The target is an FHA domain-containing protein from Variovorax: MPKLILMEHPGKTRQVSLGPHETKIGRASTNDIVIDVNQVSRVHASIMVGPAFVTLRDLGSRNGTFVNGVKVETLVLANGDSIKIGECEMRFLANDQEYSQVDALRLLTVPGLLIDIDGAANPLHGQKR

The starting binder is a nanobody: QVQLQESGGGLVQPGSSLRLSCAASGFTDRIVRSAWVRQAPGKGPEWVSSIRLYDDKPWYATSVKGRFSISRDNPSKTLYLQMNSLRPEDSAVYYCARAAQSESGEVKEYRGQGTQVTVSS

Co-folded model of the target and the binder:
């Protein structure tokens, strides 16, 4: 199953597995992922997991939804995409691998790190062995 | 009517290569992403590779990176998966999938019937 990695608190990550259903993101407590800050709309965005693709949709948010720094309305996510809603940054991963707290934090804070976390056997690219 | 047809599967020995093809017809919306997904008996679907059509940027699952190559031929609207150094754990039904986006922004997913790949000695 695909997952999101997001910052729950400074220095602490949360990993959310995405099921074969719509995952809603927003400020309201009725969302599946709650981001309770003023910059985030009550119902801000959704992620739908299909058989082969995962689609992110902005639901008419006030401040927009950004993927890899680009504002989007609807986008098919790719492994390693960075999603920003308000000040909350998330990383989309196409696998269900559980990450250590350290690796999850690096995924959120180091641009381009996905190349290094894919389990490559080449340590010169920064991935932990 | 949108149709996707995979071909090129078969029974091969470990270390062999296969090239899968996926023909597409009937699309009226723009195809924005294409992918290969595989499913082994008793397992859930596993994403293998995808390609973004506007610049041909590819992505690969860790299990196949360096061995598999996704490509396409724009004039024929054919998607390919070159599979090298095949292993028994690559045995699965391989599905071609396409994401098409309407002018209103709606994205719809289409998947073919699959082609069987079996790697065994």
């Amino acid at each position: 199953m695909p997952k999101l990695i997001l910052m729950e608190h400074p220095g602490k990550t949360r990993q959310v597995s995405l099921g074969p259903h719509e995952t809603k993101i927003g400020r309201a407590s009725t969302n599946d992922i709650v981001i309770d800050v003023n910059q985030v709309s009550r119902v801000h965005a959704s992620i739908m997991v299909g058989p082969a693709f995962v689609t992110l949709r902005d639901l008419g948010s006030r401040n927009g939804t950004f993927v890899n720094g680009v504002k989007v309305e609807t986008l098919v996510l790719a492994n390693g995409d960075s999603i920003k809603i308000g000040e909350c940054e998330m990383r989309f991963l196409a696998n269900d691998q559980e990450y250590s707290q350290v690796d999850a934090l690096r995924l959120l804070t180091v641009p381009g790190l996905l190349i290094d976390i894919d389990g490559a056997a080449n340590p010169l690219h920064g991935q932990k062995r | 009517q949108v149709q996707l047809q995979e071909s090129g599967g078969g029974l091969v020995q470990p270390g062999s290569s296969l090239r899968l093809s996926c023909a597409a017809s009937g699309f009226t919306d723009r195809i924005v992403r294409s992918a290969w997904v595989r499913q082994a008996p008793g397992k859930g679907p596993e994403w293998v590779s995808s390609i973004r059509l506007y610049d041909d940027k590819p992505w690969y699952a860790t299990s196949v990176k360096g061995r598999f190559s996704i490509s396409r031929d724009n004039p024929s609207k054919t998607l390919y998966l070159q599979m090298n150094s095949l292993r028994p754990e690559d045995s699965a039904v391989y599905y071609c999938a396409r994401a098409a986006q309407s002018e209103s922004g709606e994205v719809k997913e289409y998947r073919g019937q699959g082609t069987q790949v079996t790697v065994s000695s």

The site centres on target F53 and V76, which lie on a loop and a nearby strand. In the starting complex, binder R33, A35, A97 and A99 surround target F53, while binder E109 hydrogen-bonds to the backbone of that loop. Residues are numbered sequentially along each chain, not by an antibody scheme, and all substitutions are in the binder. Structures and binding outcomes alike are computed rather than measured, and may be mistaken.

## R33A+Q101I

In CDR1, R33 lies against target F53 and V76 and hydrogen-bonds to the latter's backbone, while Q101 in CDR3 grazes target T74. On this prediction, R33A+Q101I would make binding much stronger, and the mutant becomes the running best.

A33 keeps the packing, and I101 rests on target T74. The binder shifts, so that its R52 reaches the target V76 backbone and forms a salt bridge with target D81, and its K57 meets target A78. Removing the long arginine may let CDR2 settle onto the target, although neither substitution is tested alone.

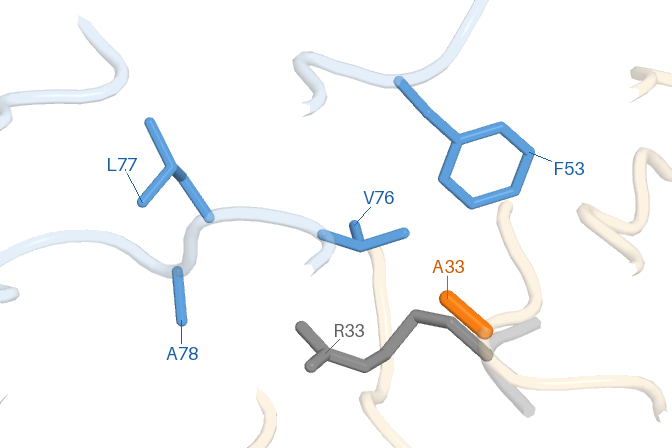
R33A beside target F53, V76, L77 and A78, with the old side chain gray, the new one orange and the target's residues blue. Each close-up shows one of several predicted models, with close polar atoms joined by dashes; the text counts only contacts that most of the models share.

## S34A+P58A+S102D

S34 in CDR1 brushes target F53, whereas P58 in CDR2 and S102 in CDR3 make no lasting contact. Given S34A+P58A+S102D, the mutant is expected to surpass the running best in binding the target, and all three substitutions are carried forward. The contacts are unchanged and do not explain the gain.

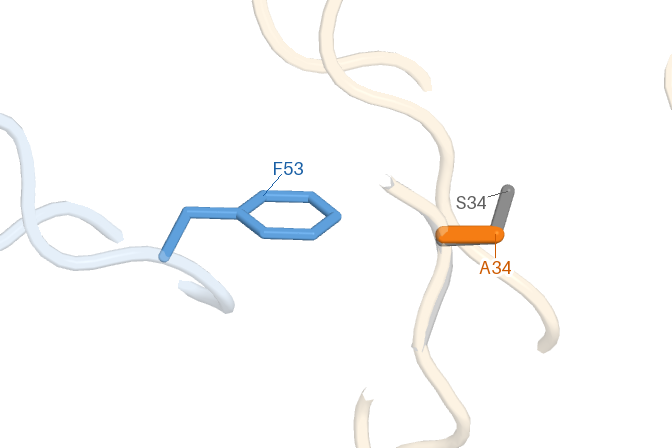
S34A beside target F53.

## A33Q+A58P

A33 sits against target F53 and V76, and A58 is out of steady contact. The complex bearing A33Q+A58P is predicted to be about as tight as that of the running best, which is retained.

Q33 keeps the packing and hydrogen-bonds to the backbone of target V76 and L77, but binder R52 loses its own backbone bond and CDR2 gives up some packing. Gains and losses plausibly cancel.

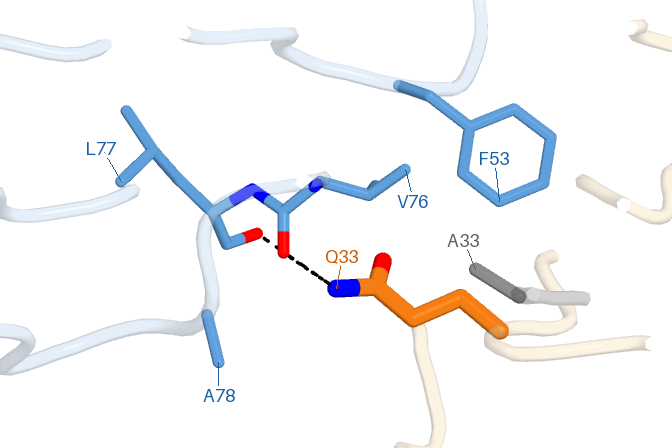
A33Q beside target F53, V76, L77 and A78.

## W59H+V107S+E109I

W59 in CDR2 covers target L77, A78 and N79. In CDR3, V107 touches target T55, and E109 runs along target G50 to F53, bonding to the backbone. If W59H+V107S+E109I is engineered into this binder, the target is expected to find it a far looser partner.

H59 gains a backbone bond to target N79 but leaves L77, S107 scarcely reaches target T55, and I109 retains only target F53. Binder Y60 and T62 also lose their bonds to target N95. An isoleucine side chain cannot accept hydrogen bonds as glutamate does, which may account for part of the loss.

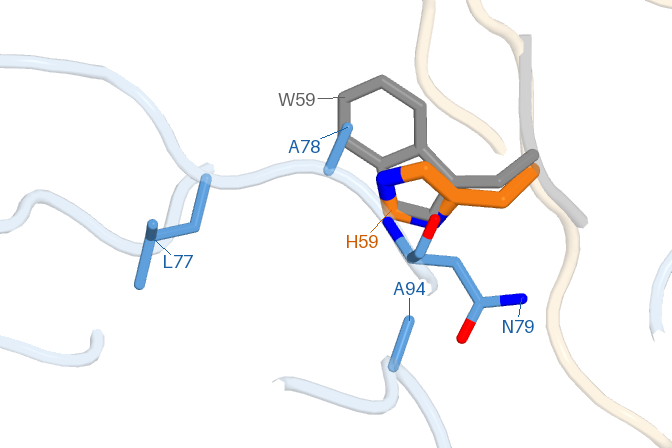
W59H beside target L77, A78, N79 and A94.

## R52Y+V107P+K108Y

R52 engages target D81 and the V76 backbone, V107 rests on target T55, and neighbouring K108 has no stable partner. On this prediction, R52Y+V107P+K108Y would make binding much weaker.

In a shifted complex, Y52 lies on target L77 and A78 and bonds to the L77 backbone, P107 touches target T55 and T74, and Y108 stays free. These contacts apparently fail to repay the lost salt bridge and reduced packing by binder A33 and K57, though proline might also strain CDR3.

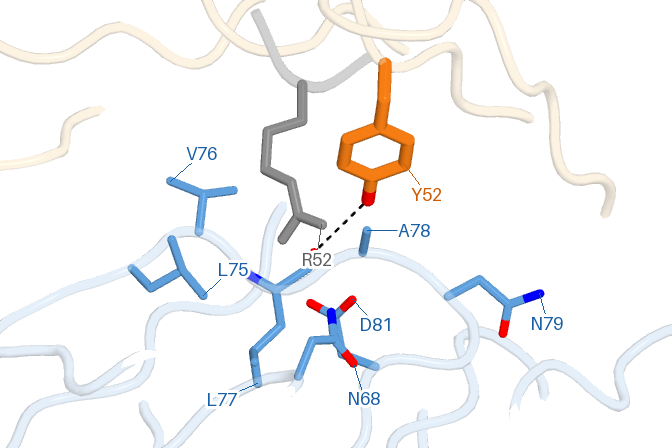
R52Y among target residues including V76, L77, A78 and D81.

## L53D+Y54K

In CDR2, L53 makes no persistent contact and Y54 leans on target L75. Given L53D+Y54K, the mutant is expected to roughly equal the running best, and it is not adopted. D53 remains unengaged and K54 only skims target V70 and L75, suggesting that the tyrosine's packing contributes little.

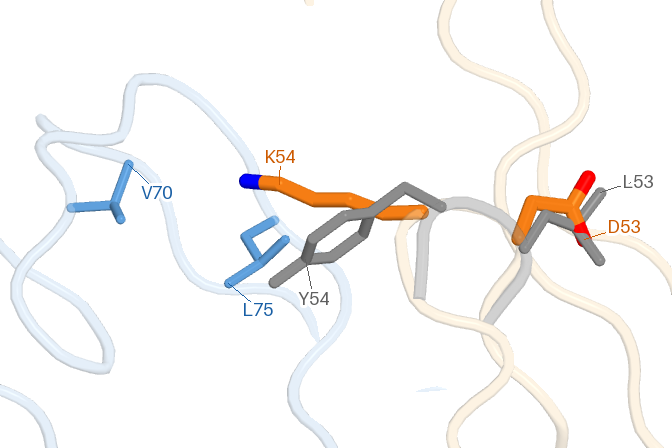
L53D+Y54K with target V70 and L75.

## A33L+R98T

A33 contacts target F53 and V76, while R98 in CDR3 just reaches target F53. The modelled complex bearing A33L+R98T is likely much looser than that of the running best.

T98 remains marginal, but L33 loses target V76 and the binder moves, picking up target N122, H125 and Q127. Binder R52 forfeits both its salt bridge and its backbone bond. A branched side chain at position 33 may disturb the seating of CDR2, although R98T could also contribute.

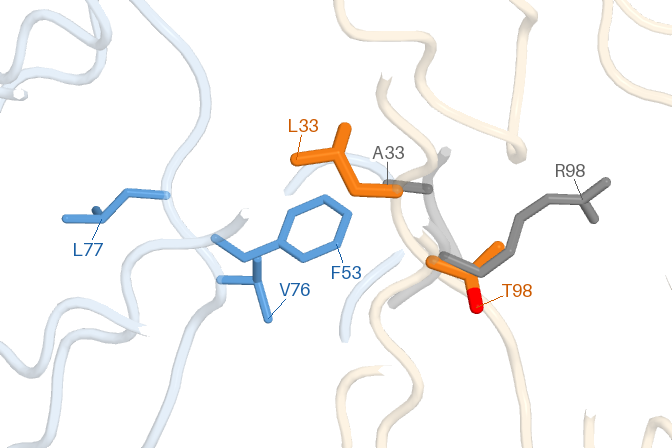
A33L+R98T beside target F53, V76 and L77, with the old binder superimposed on the new pose.

## A33Q+R52Y

A33 and R52 both meet target V76, with the former also touching target F53 and the latter pairing with target D81. With A33Q+R52Y, the target is predicted to find the binder an essentially unchanged partner, so the running best stands.

The binder shifts and Y52 has no steady contact, yet Q33 bonds to the target L77 backbone, and binder P45 and V107 gain target P51 and V76, respectively. The salt bridge therefore seems dispensable here, perhaps because glutamine offers another hold on the same segment.

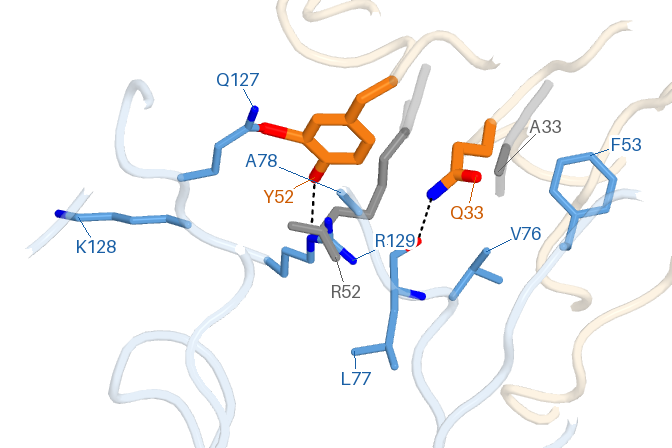
A33Q+R52Y with target residues including F53, V76, L77 and A78.

## A99W+E109M

In CDR3, A99 abuts target F53, and E109 grips the backbone of target A52 and F53. On this prediction, A99W+E109M would make binding far weaker.

No reliable arrangement of the complex emerges, so new contacts cannot be assigned. Tryptophan may crowd target F53, and methionine is a poor replacement for a hydrogen-bonding carboxylate.

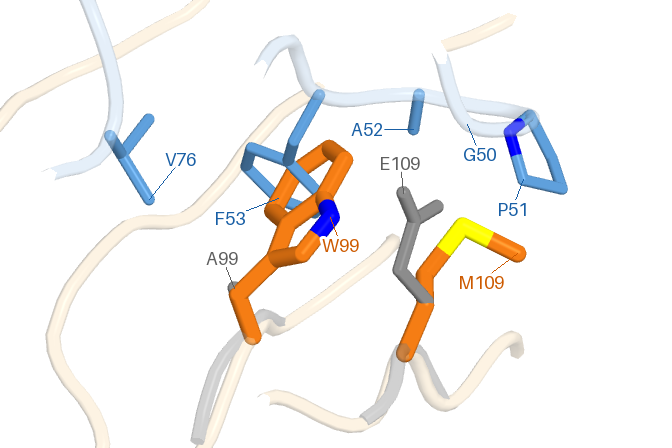
A99W+E109M superimposed on the earlier design's pose, beside target G50, P51, A52, F53 and V76.

## A58T+I101Q

A58 has no regular partner, and I101 lies against target T74. Given A58T+I101Q, the mutant is expected to bind about as well as the running best, which is kept.

T58 remains free, and Q101 only grazes target T74. That glutamine returns without evident cost suggests that R33A mattered more in the first mutant.

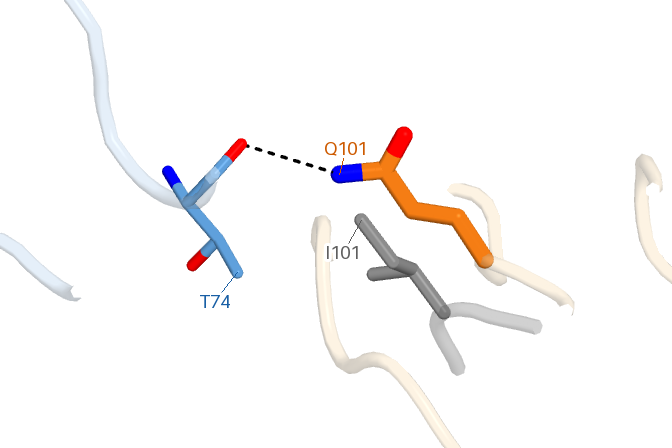
I101Q beside target T74.

## I101Q+E103S

I101, which touches target T74, now changes together with E103, a CDR3 residue without steady contact. The complex bearing I101Q+E103S is computed to differ little in tightness from that of the running best, and neither substitution is kept. Q101 again makes only a glancing contact and S103 none, so both positions appear permissive.

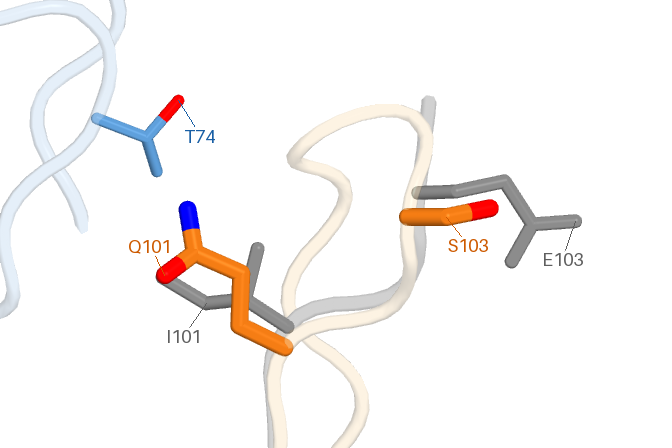
I101Q+E103S with target T74.

## R30P+Y54S+E106D

Y54 rests on target L75, while R30 in CDR1 and E106 in CDR3 lack lasting contacts in the running best. If R30P+Y54S+E106D is introduced, the target is expected to find the binder a similar partner, and the running best stays.

P30 and S54 are unengaged, D106 forms a salt bridge with target R57, and binder E109 loses its packing against target A52. The new charge pair may be worth little, or may simply offset the lost packing.

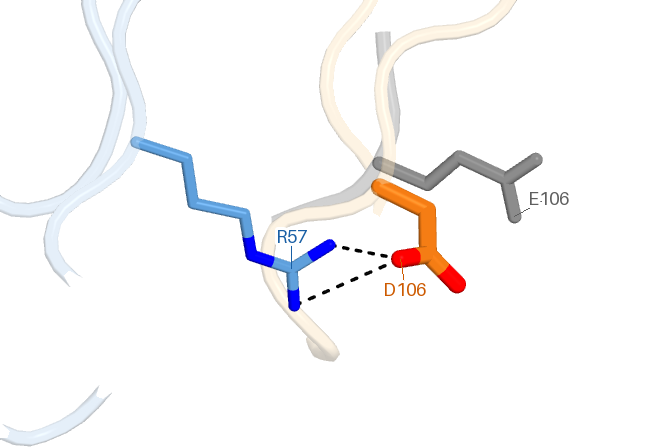
E106D beside target R57.

## A34V+R52K+K57R

A34 brushes target F53, R52 holds target D81 and the V76 backbone, and K57 in CDR2 lies on target A78. On this prediction, A34V+R52K+K57R would weaken binding greatly.

K52 keeps the salt bridge and touches target A78 but lacks the backbone bond, and R57 merely skims target L124. The binder shifts, and its Y60 and T62 lose their bonds to target N95. Conserving charge thus seems insufficient to preserve the fit, although the larger valine may share responsibility.

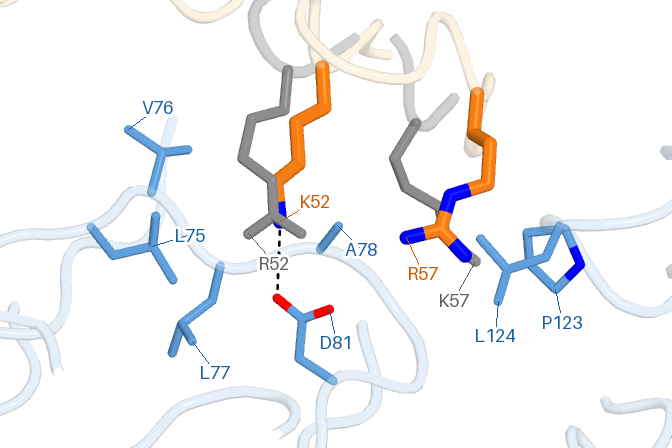
R52K+K57R with target residues including V76, A78, D81 and L124.

## A34S+R52E+R98K

A34 and R98 lie at the fringe of target F53, and R52 bonds to target V76 and D81. Given A34S+R52E+R98K, the mutant is expected to fall far short of the running best.

S34 and K98 stay marginal, while E52 only grazes target A78 and H125. The displaced binder loses packing along target V76 to A78. Repulsion between the new glutamate and target D81 is a plausible cause.

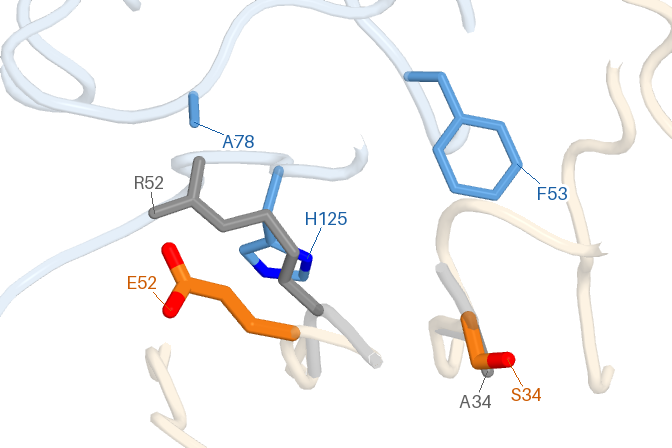
A34S+R52E beside target F53, A78 and H125, with the old binder superimposed on the new pose.

## I101Q+E106D

I101 contacts target T74, and E106 has no stable partner. The modelled complex bearing I101Q+E106D is likely about as tight as that of the running best, which remains in place. Q101 largely releases target T74 while D106 pairs with target R57, an apparently even exchange.

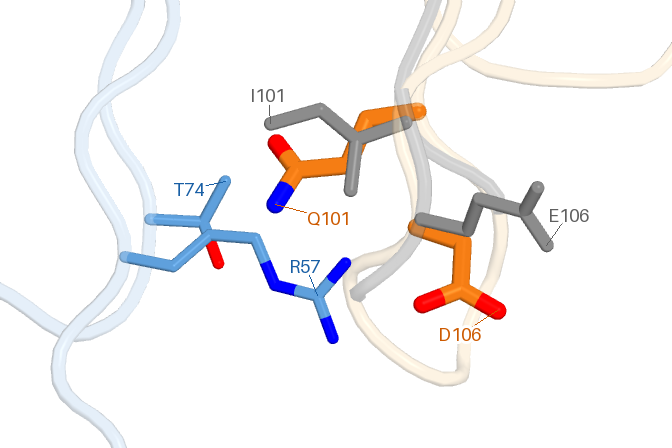
I101Q+E106D beside target R57 and T74.

## A33Y+V107S

A33 nestles against target F53 and V76, and V107 against target T55. With A33Y+V107S, the target is predicted to find the binder a much looser partner.

The binder cannot be placed with confidence. A rigid aromatic ring may not fit at position 33, and serine may give up useful packing, but the two effects cannot be separated.

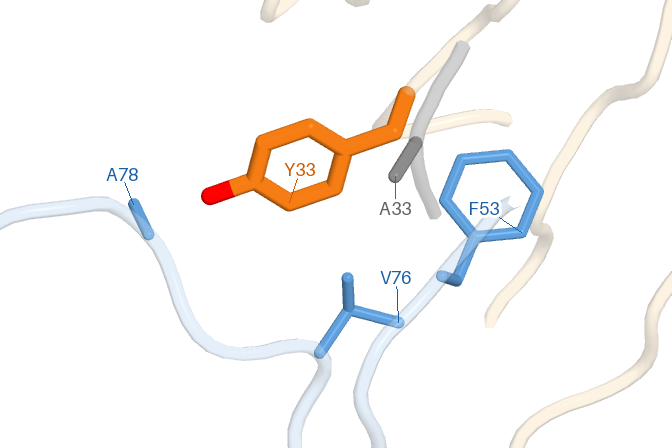
A33Y with target F53, V76 and A78.

## What the predictions favor

The best design overall carries R33A+S34A+P58A+Q101I+S102D and is predicted to bind far better than the starting nanobody.

Its sequence is: QVQLQESGGGLVQPGSSLRLSCAASGFTDRIVAAAWVRQAPGKGPEWVSSIRLYDDKAWYATSVKGRFSISRDNPSKTLYLQMNSLRPEDSAVYYCARAAIDESGEVKEYRGQGTQVTVSS

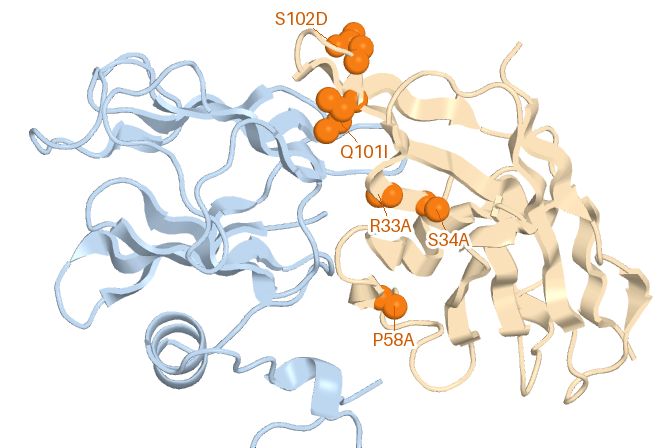
The whole final complex, with the target pale blue, the binder pale orange and side chains that differ from the start as orange spheres.

The predictions favor small side chains around target F53, supplied by binder A33, A35, A97 and A99. Position 33 also tolerates glutamine, which can bond to the target backbone, whereas arginine, leucine and tyrosine appear only in much poorer designs. Polar anchors flank this patch: binder E109 holds the backbone of target A52 and F53, and binder R52 holds target V76 and D81. Replacing that arginine is tolerated only in the mutant that also carries Q33. Binder W59 and V107 add nonpolar packing, and binder Y60 and T62 bond to target N95, though their separate contributions are untested.

Binder positions 54, 58, 101 and 106 appear more forgiving, and a salt bridge to target R57 brings no evident net gain. With the caution that every mutant combines substitutions, the predictions disfavor bulky hydrophobic residues beside target F53, a negative charge facing target D81, and a nonpolar replacement for binder E109.